# Minibinder design against Sporosarcina FliS

The target was the flagellar protein FliS from Sporosarcina.

Target sequence: MNVNRAMKIYKETHASTIPTMEYIILLLKETIKNIRFCQQAASWDEVQATLSKTQDLLFELMASADRSTEEGERLFTFYVYLNQLIVDVQIQKSTDRLTAVEVFAEQLIEAWEEAQQRTRQRNFTSNMV

Starting binder sequence: NKLLIILIPKLMVFAQEGFSDEETKEVFVELVEKYDDDDDDEIDEDEADELYDSVREAMKEVL

The two are predicted to dock like this:
């Protein structure tokens, strides 16, 4: 599923059609794809356009965080920090800090995929007597 | 330091998704034992608690 279509559906259905973990993993995977493109792009115009799209993904990730808990607030703050790194890249016109964004996004994907796996296992186990 | 880069995101994500502290500690223990190929002793409950608290404090310092 295309990430832009997923974002549109998710917003229109208030997350009733796409499971939240899958949506977040999709956003993060697109973020990494965009960051890798920017590291290899031939022109700054392409980098700038792609970073703007990536900020839209980060804003959606910020909206997904449950800020009622300390850990959810920290997750929100972490997405804000990633956006700040992207803003710094835009100001300095240097892609050096994008490596940090890529590394952090990879760790977030791994964390969400682990949570997804554990949720599936947990549901299977609780259905057994 | 590399371990914290792995564990902090898991702490944040698992808490948001409603995993208990005990479930989260189990995952941390599994990861620590995975990265320590020569340790033939399992991490005990006190060590797991200390690890969890350390990751939580590190999360506050980084973010």
């Amino acid at each position: 599923m295309n990430v832009n279509r997923a974002m549109k559906i998710y917003k229109e259905t208030h997350a009733s059609t796409i499971p939240t973990m899958e949506y977040i993993i999709l956003l993060l995977k697109e973020t990494i794809k965009n960051i890798r493109f920017c590291q290899q792009a031939a022109s700054w115009d392409e980098v700038q356009a792609t970073l703007s799209k990536t900020q839209d993904l980060l804003f959606e990730l910020m909206a997904s965080a449950d800020r009622s808990t300390e850990e959810g607030e920290r997750l929100f703050t972490f997405y804000v920090y990633l956006n700040q790194l992207i803003v710094d890249v835009q100001i300095q016109k240097s892609t050096d800090r994008l490596t940090a964004v890529e590394v952090f996004a990879e760790q977030l994907i791994e964390a969400w995929e682990e949570a997804q796996q554990r949720t599936r296992q947990r549901n299977f186990t609780s259905n057994m007597v | 330091n590399k371990l914290l880069i792995i564990l902090i995101p898991k702490l944040m994500v698992f808490a948001q998704e409603g995993f208990s502290d005990e479930e989260t500690k189990e995952v941390f223990v599994e990861l620590v034992e995975k990265y320590d190929d020569d340790d033939d002793d399992e991490i005990d409950e006190d060590e797991a608690d200390e690890l969890y608290d350390s990751v939580r404090e590190a999360m506050k310092e980084v973010l």

All structures and binding effects described here were predicted by computation, and none was measured.

## The binder's tail and first helix

Round 1 made the swap L63E, which was predicted to diminish binding. Leu63, at the binder's C-terminus, had rested against target Arg74 and Phe78, whereas glutamate found no lasting partner. A charged group was probably a poor match for the aromatic ring. The starting sequence remained the best design so far.

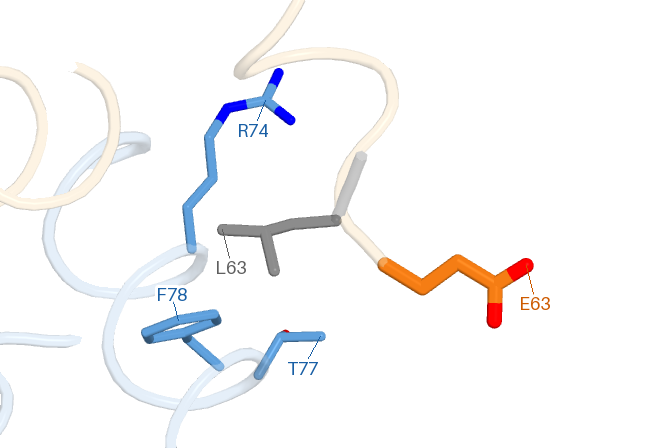
L63E near target Arg74, Thr77 and Phe78, with the old side chain in gray, the new one in orange and target residues in blue. Here and below, any dashes link polar atoms that lie close in one sampled model; the text follows the consensus of the predictions, so the two can differ.

With V13F in round 2, predicted affinity was far lower. Val13, in the binder's first helix, had nestled against target Ala111 and Trp112. The variant could not be placed on the target with confidence, so its contacts were unknown, but the ring may have been too large for a space that suited valine. Val13 stayed.

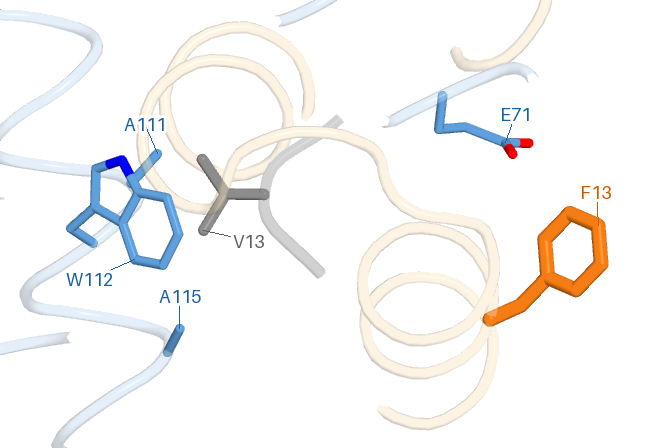
V13F laid onto the earlier design's pose, with target Glu71, Ala111, Trp112 and Ala115.

The L11I variant of round 3 ranked worse and was dropped. Both side chains only grazed target Glu71, so the contacts did not explain the loss. Isoleucine branches close to the backbone and may have suited the first helix less well.

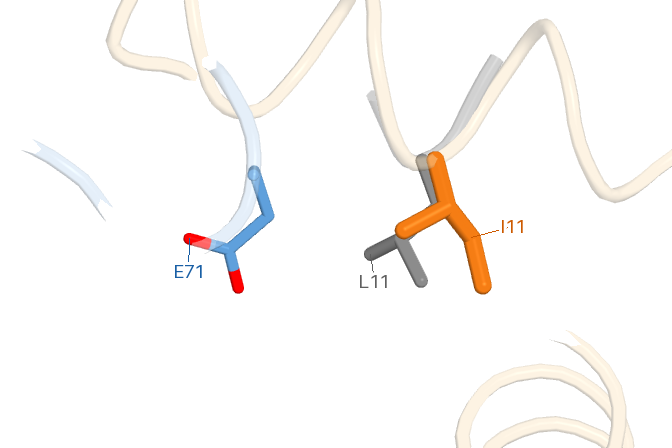
L11I beside target Glu71.

## Around target Arg118

Round 4 tried E30D, and predicted affinity was essentially unchanged. In the binder's second helix, aspartate formed the same salt bridge to target Arg118 as glutamate had, suggesting that either length of acid could reach. Glu30 was retained.

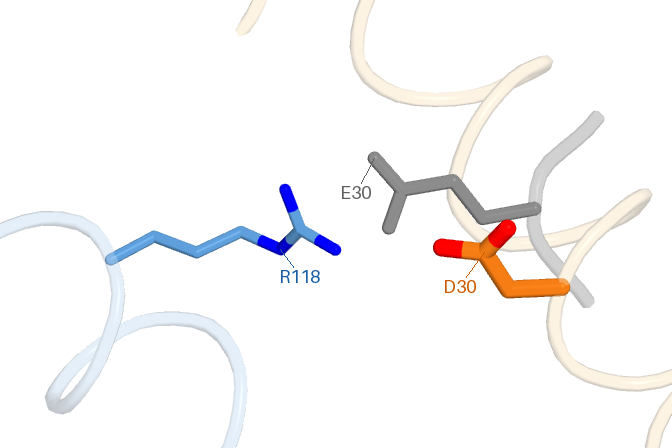
E30D beside target Arg118.

F19E, in round 5, was expected to give a much weaker binder. From the loop after the binder's first helix, Phe19 had covered target Ala115 and Arg118. No reliable complex emerged with glutamate. Although an acid can pair with arginine, it probably could not replace the ring's broad nonpolar surface, and the swap was discarded.

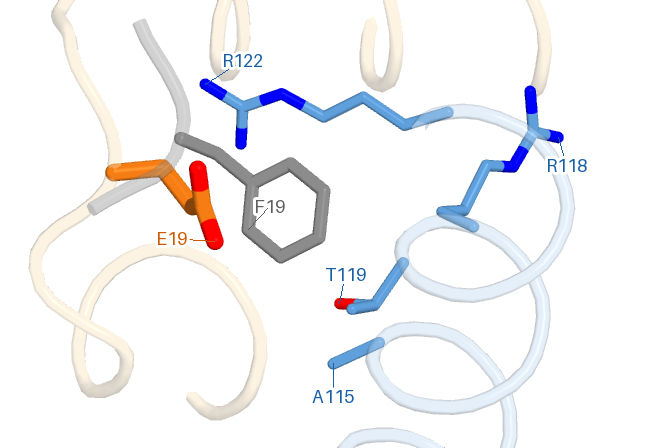
F19E superimposed on the earlier design's pose, with target Ala115, Arg118, Thr119 and Arg122.

## The binder's third helix

In round 6, R56K ranked about level with the best design so far and was not adopted. Binder Arg56 had formed salt bridges to target Glu70 and Glu71, while lysine held no consistent contact. Those bridges apparently added little, as is common for ion pairs exposed to water.

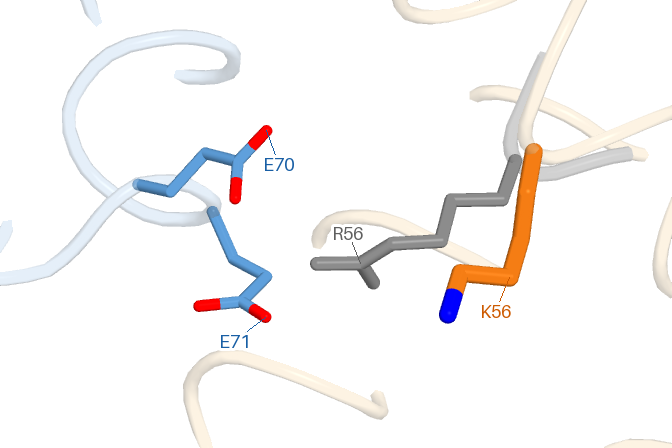
R56K near target Glu70 and Glu71.

K60F followed in round 7, with little effect on predicted binding. Binder Lys60 had leaned on target Arg74, and phenylalanine reached both Arg74 and Glu70. Laying a ring across these charged residues seemed to offer no advantage, so lysine stayed.

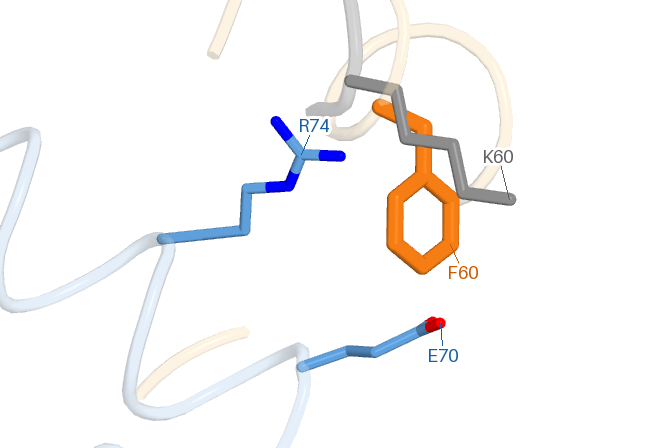
K60F with target Glu70 and Arg74.

## The first helix along the target's face

Round 8 introduced P9L, which was predicted to boost binding. Binder Pro9 had touched only target Gln107, while leucine also reached Phe78 and Leu108. It plausibly filled a hydrophobic recess, and it restored a backbone NH that proline cannot offer a helix.

Elsewhere, binder Lys10 gained a salt bridge to target Glu114, and binder Phe14 met target Arg118. A few contacts lapsed, including that of binder Met12 with target Phe78. The P9L variant became the best design so far.

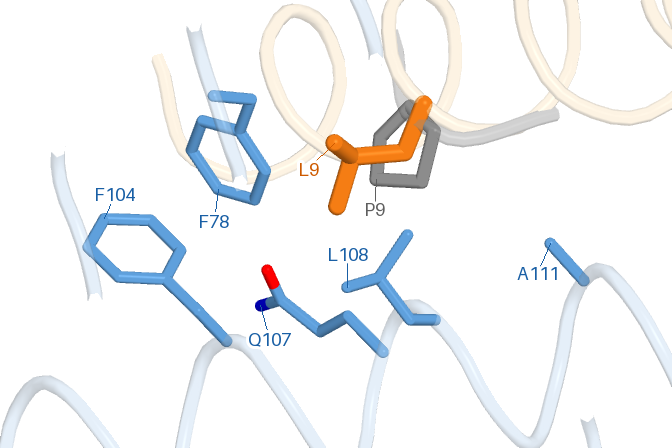
P9L among target Phe78, Phe104, Gln107, Leu108 and Ala111.

Predicted affinity held steady with I5A in round 9. Binder Ile5 had only brushed target Phe104 and Gln107, so alanine gave up little by losing touch with them. The swap was not carried forward.

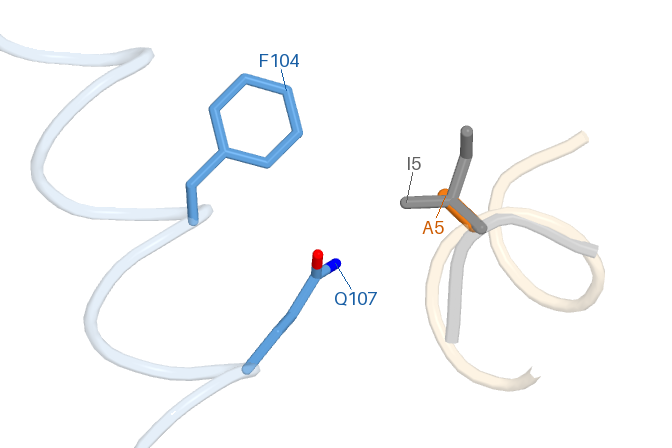
I5A near target Phe104 and Gln107.

Round 10 tested F14R, and the variant ranked far worse. Binder Phe14 had lain across target Glu114, Ala115 and Arg118. Arginine made a salt bridge to Glu114, but it left Ala115 and brought its positive charge up against Arg118. Repulsion and the loss of nonpolar cover probably outweighed the new ion pair, so Phe14 was kept.

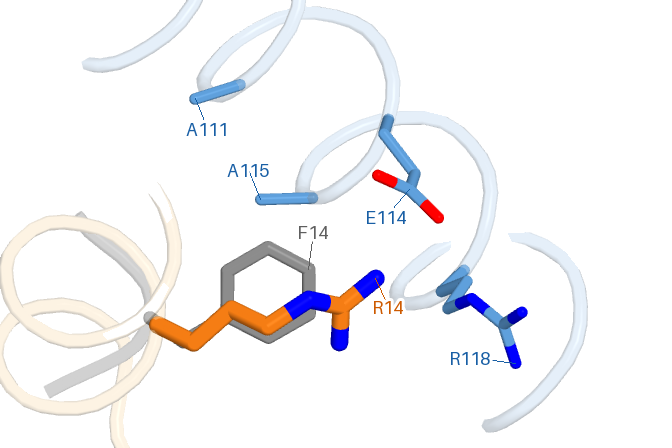
F14R with target Ala111, Glu114, Ala115 and Arg118.

L9W, in round 11, was predicted to diminish binding sharply. Tryptophan met the same target residues as binder Leu9, namely Phe78, Gln107 and Leu108, and added a hydrogen bond to Gln107. The contacts alone did not account for so large a drop. Binder Ile6 did lose its hold on Gln107, hinting that the bulky ring had displaced the helix. Leu9 remained.

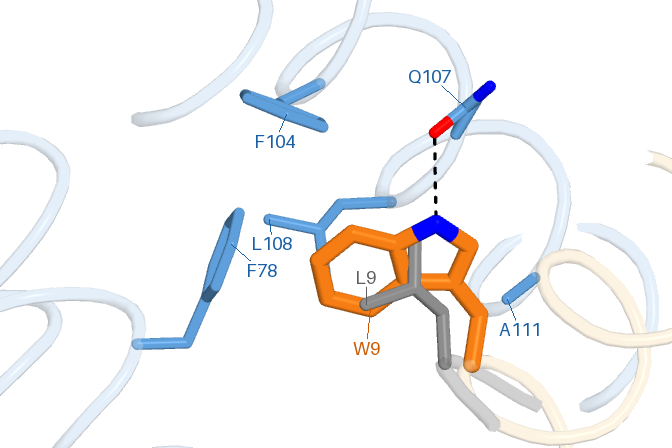
L9W among target Phe78, Phe104, Gln107, Leu108 and Ala111.

Round 12 combined I6F, F14T, E17A and E30R, and the result was expected to be a weaker binder. In the first helix, Phe6 extended isoleucine's contact with target Gln107 to Val103 and Phe104. Thr14, however, lost all of phenylalanine's contacts, and Ala17 only skimmed target Met21 and Trp112, where glutamate had sat snugly.

In the second helix, Arg30 paired with target Glu114, removing a close approach of two acids but giving up the bridge to Arg118. The thinner packing at binder positions 14 and 17 was a plausible cause, though no single swap could be blamed. None was kept.

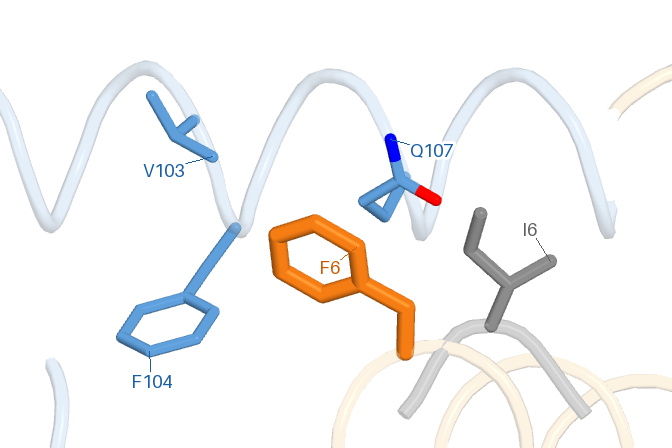
I6F with target Val103, Phe104 and Gln107.

## The tail beside target Phe78

L63Q left predicted affinity about where it had been in round 13, and was set aside. Glutamine gave up leucine's contacts with target Arg74 and Phe78 and lightly touched Thr77 and Tyr81, while the backbone of binder Val62 gained a hydrogen bond to Arg74. This tolerance suggested that glutamate's earlier penalty came from its charge more than from lost packing.

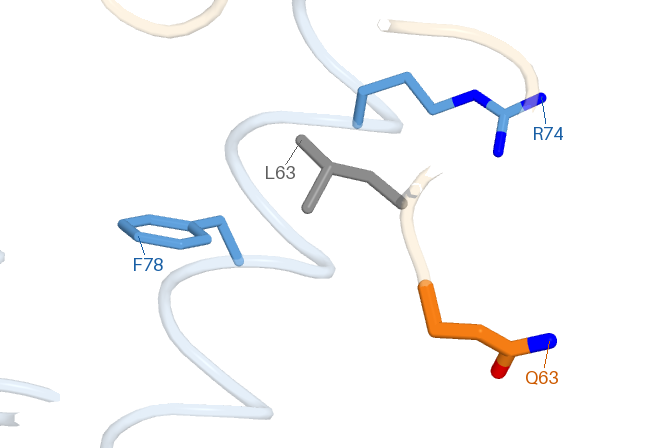
L63Q near target Arg74 and Phe78.

With L63V in round 14, predicted affinity was higher. Valine kept the contact with target Phe78 and traded Arg74 for Thr77 and Tyr81. A hydrogen bond to Arg74 also moved from the backbone of binder Lys60 to that of Met59. The compact nonpolar side chain seemed to fit the aromatic patch more closely than leucine. This variant, carrying P9L and L63V, became the best design so far.

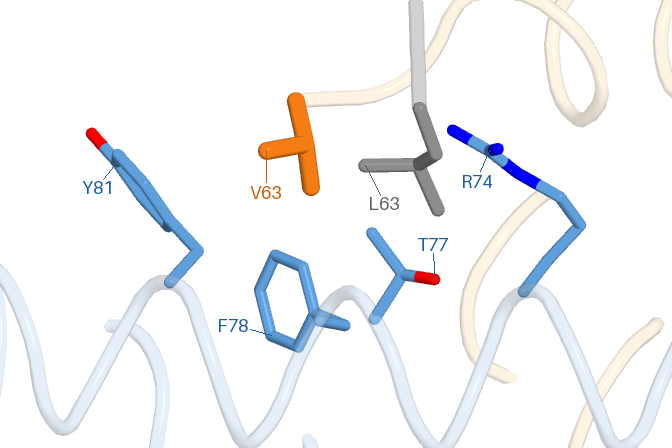
L63V with target Arg74, Thr77, Phe78 and Tyr81.

## The rim and center of the interface

The K2R variant of round 15 ranked about the same and was not taken up. Near the binder's N-terminus, lysine had made glancing contact with target Gln107, and arginine added only a similar touch on Val103. The position was probably too peripheral to matter.

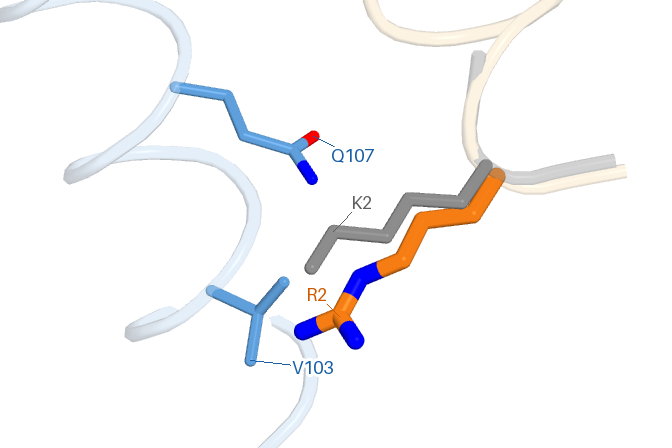
K2R near target Val103 and Gln107.

Round 16 brought together M12L, A15G, E17Q and V62F, which were jointly predicted to boost binding. In the first helix, Leu12 kept methionine's contacts with target Arg74 and Leu75 and added Glu71, from which Gly15 largely withdrew. Gln17 lay against target Met21 and Trp112 as glutamate had, but without a charge. In the tail, Phe62 retained valine's backbone hydrogen bond to target Arg74 and added contact with Phe78.

Binder Gln16 also settled against target Asp66 and Gly72, while binder Lys10 lost its salt bridges to target Glu110 and Glu114. Better nonpolar packing and the removal of a charge beside hydrophobic residues could both have helped, but no swap was tested alone. All four passed into the best design so far.

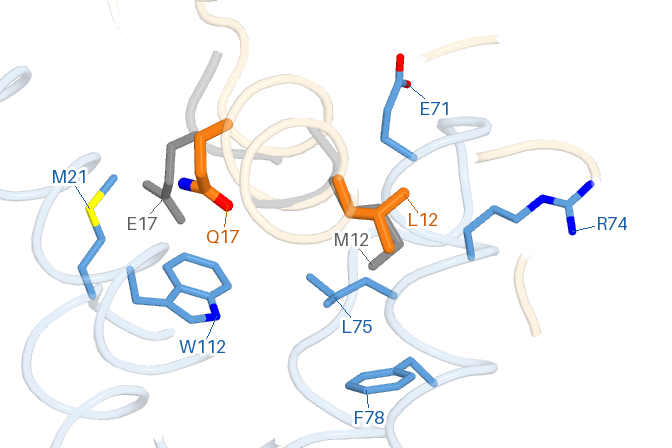
M12L and E17Q with target Met21, Glu71, Arg74, Leu75, Phe78 and Trp112.

For F14L, Q17M, D37P and M59S in round 17, predicted affinity was roughly unchanged. Of their predecessors' target contacts, Leu14 kept only Ala115 and Met17 only Trp112. Binder loop position 37 stayed clear of the target, and Ser59 exchanged methionine's contact with target Glu70 for a backbone hydrogen bond to Arg74. Binder Lys10 regained both salt bridges, so gains may have offset losses. The set was not kept.

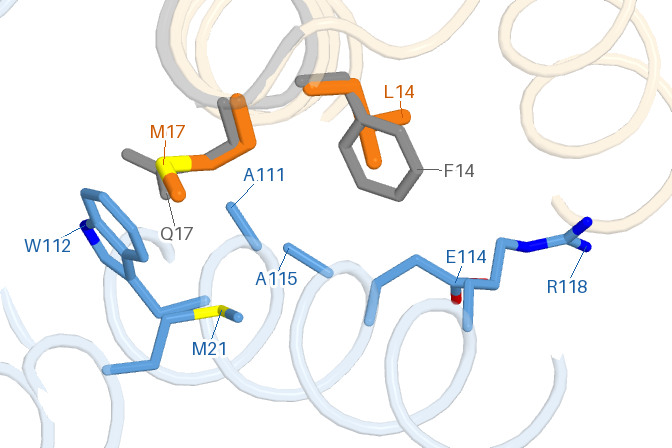
F14L and Q17M with target Met21, Ala111, Trp112, Glu114, Ala115 and Arg118.

In round 18, K60R was expected to bind about as well as the best design so far. Arginine preserved lysine's backbone hydrogen bond to target Arg74 and added a salt bridge to Glu70. As at binder position 56, pairing with this acid seemed to count for little, and Lys60 stayed.

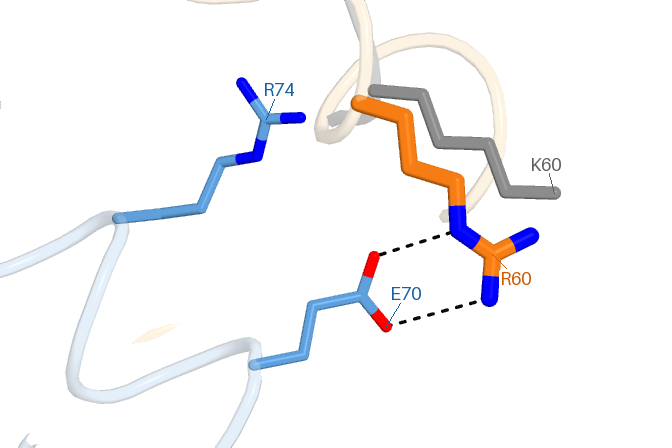
K60R with target Glu70 and Arg74.

Round 19 returned to K2R, again with no appreciable change in predicted binding. Both side chains merely skirted target Gln107, consistent with a position at the rim, and the swap was left out.

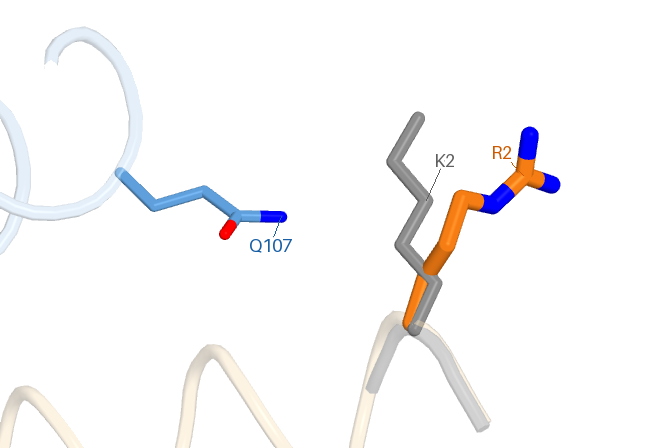
K2R beside target Gln107.

## What FliS wants from a binder

The best design overall came from round 16. It carried P9L, M12L, A15G, E17Q, V62F and L63V, ranked far better than the start, and had a confidently predicted interface.

Final binder sequence: NKLLIILILKLLVFGQQGFSDEETKEVFVELVEKYDDDDDDEIDEDEADELYDSVREAMKEFV

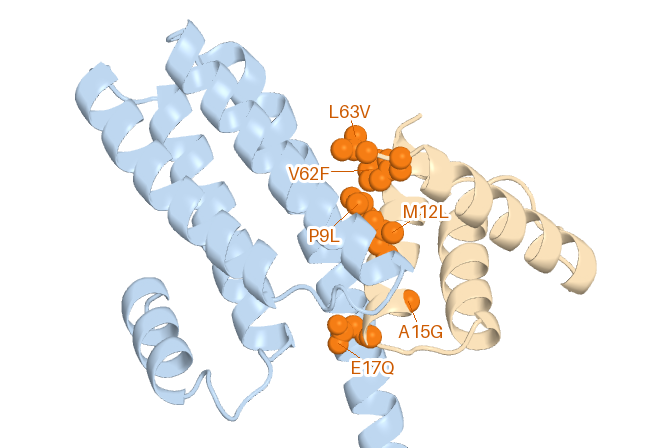
The whole final complex, with the target in pale blue, the binder in pale orange and side chains that differ from the start as orange spheres.

The predictions favored closely fitted nonpolar side chains along the binder's first helix and the following loop. These were leucine at position 9 against target Phe78 and Leu108, valine at 13 against Ala111 and Trp112, and phenylalanines at 14 and 19 over Ala115 and Arg118. Leucine at 14 was tolerated alongside other swaps. In the tail, valine was preferred at 63, beside target Thr77 and Tyr81. Binder Leu12, Gly15, Gln17 and Phe62 were supported only as a group.

The predictions argued against large rings at binder positions 9 and 13, arginine at 14, glutamate at 19 or 63, and isoleucine at 11. The single swaps tried at positions 2, 5, 30, 56 and 60 made little difference. Overall, matching side-chain size to the target's hydrophobic patches did more for predicted affinity than adding salt bridges.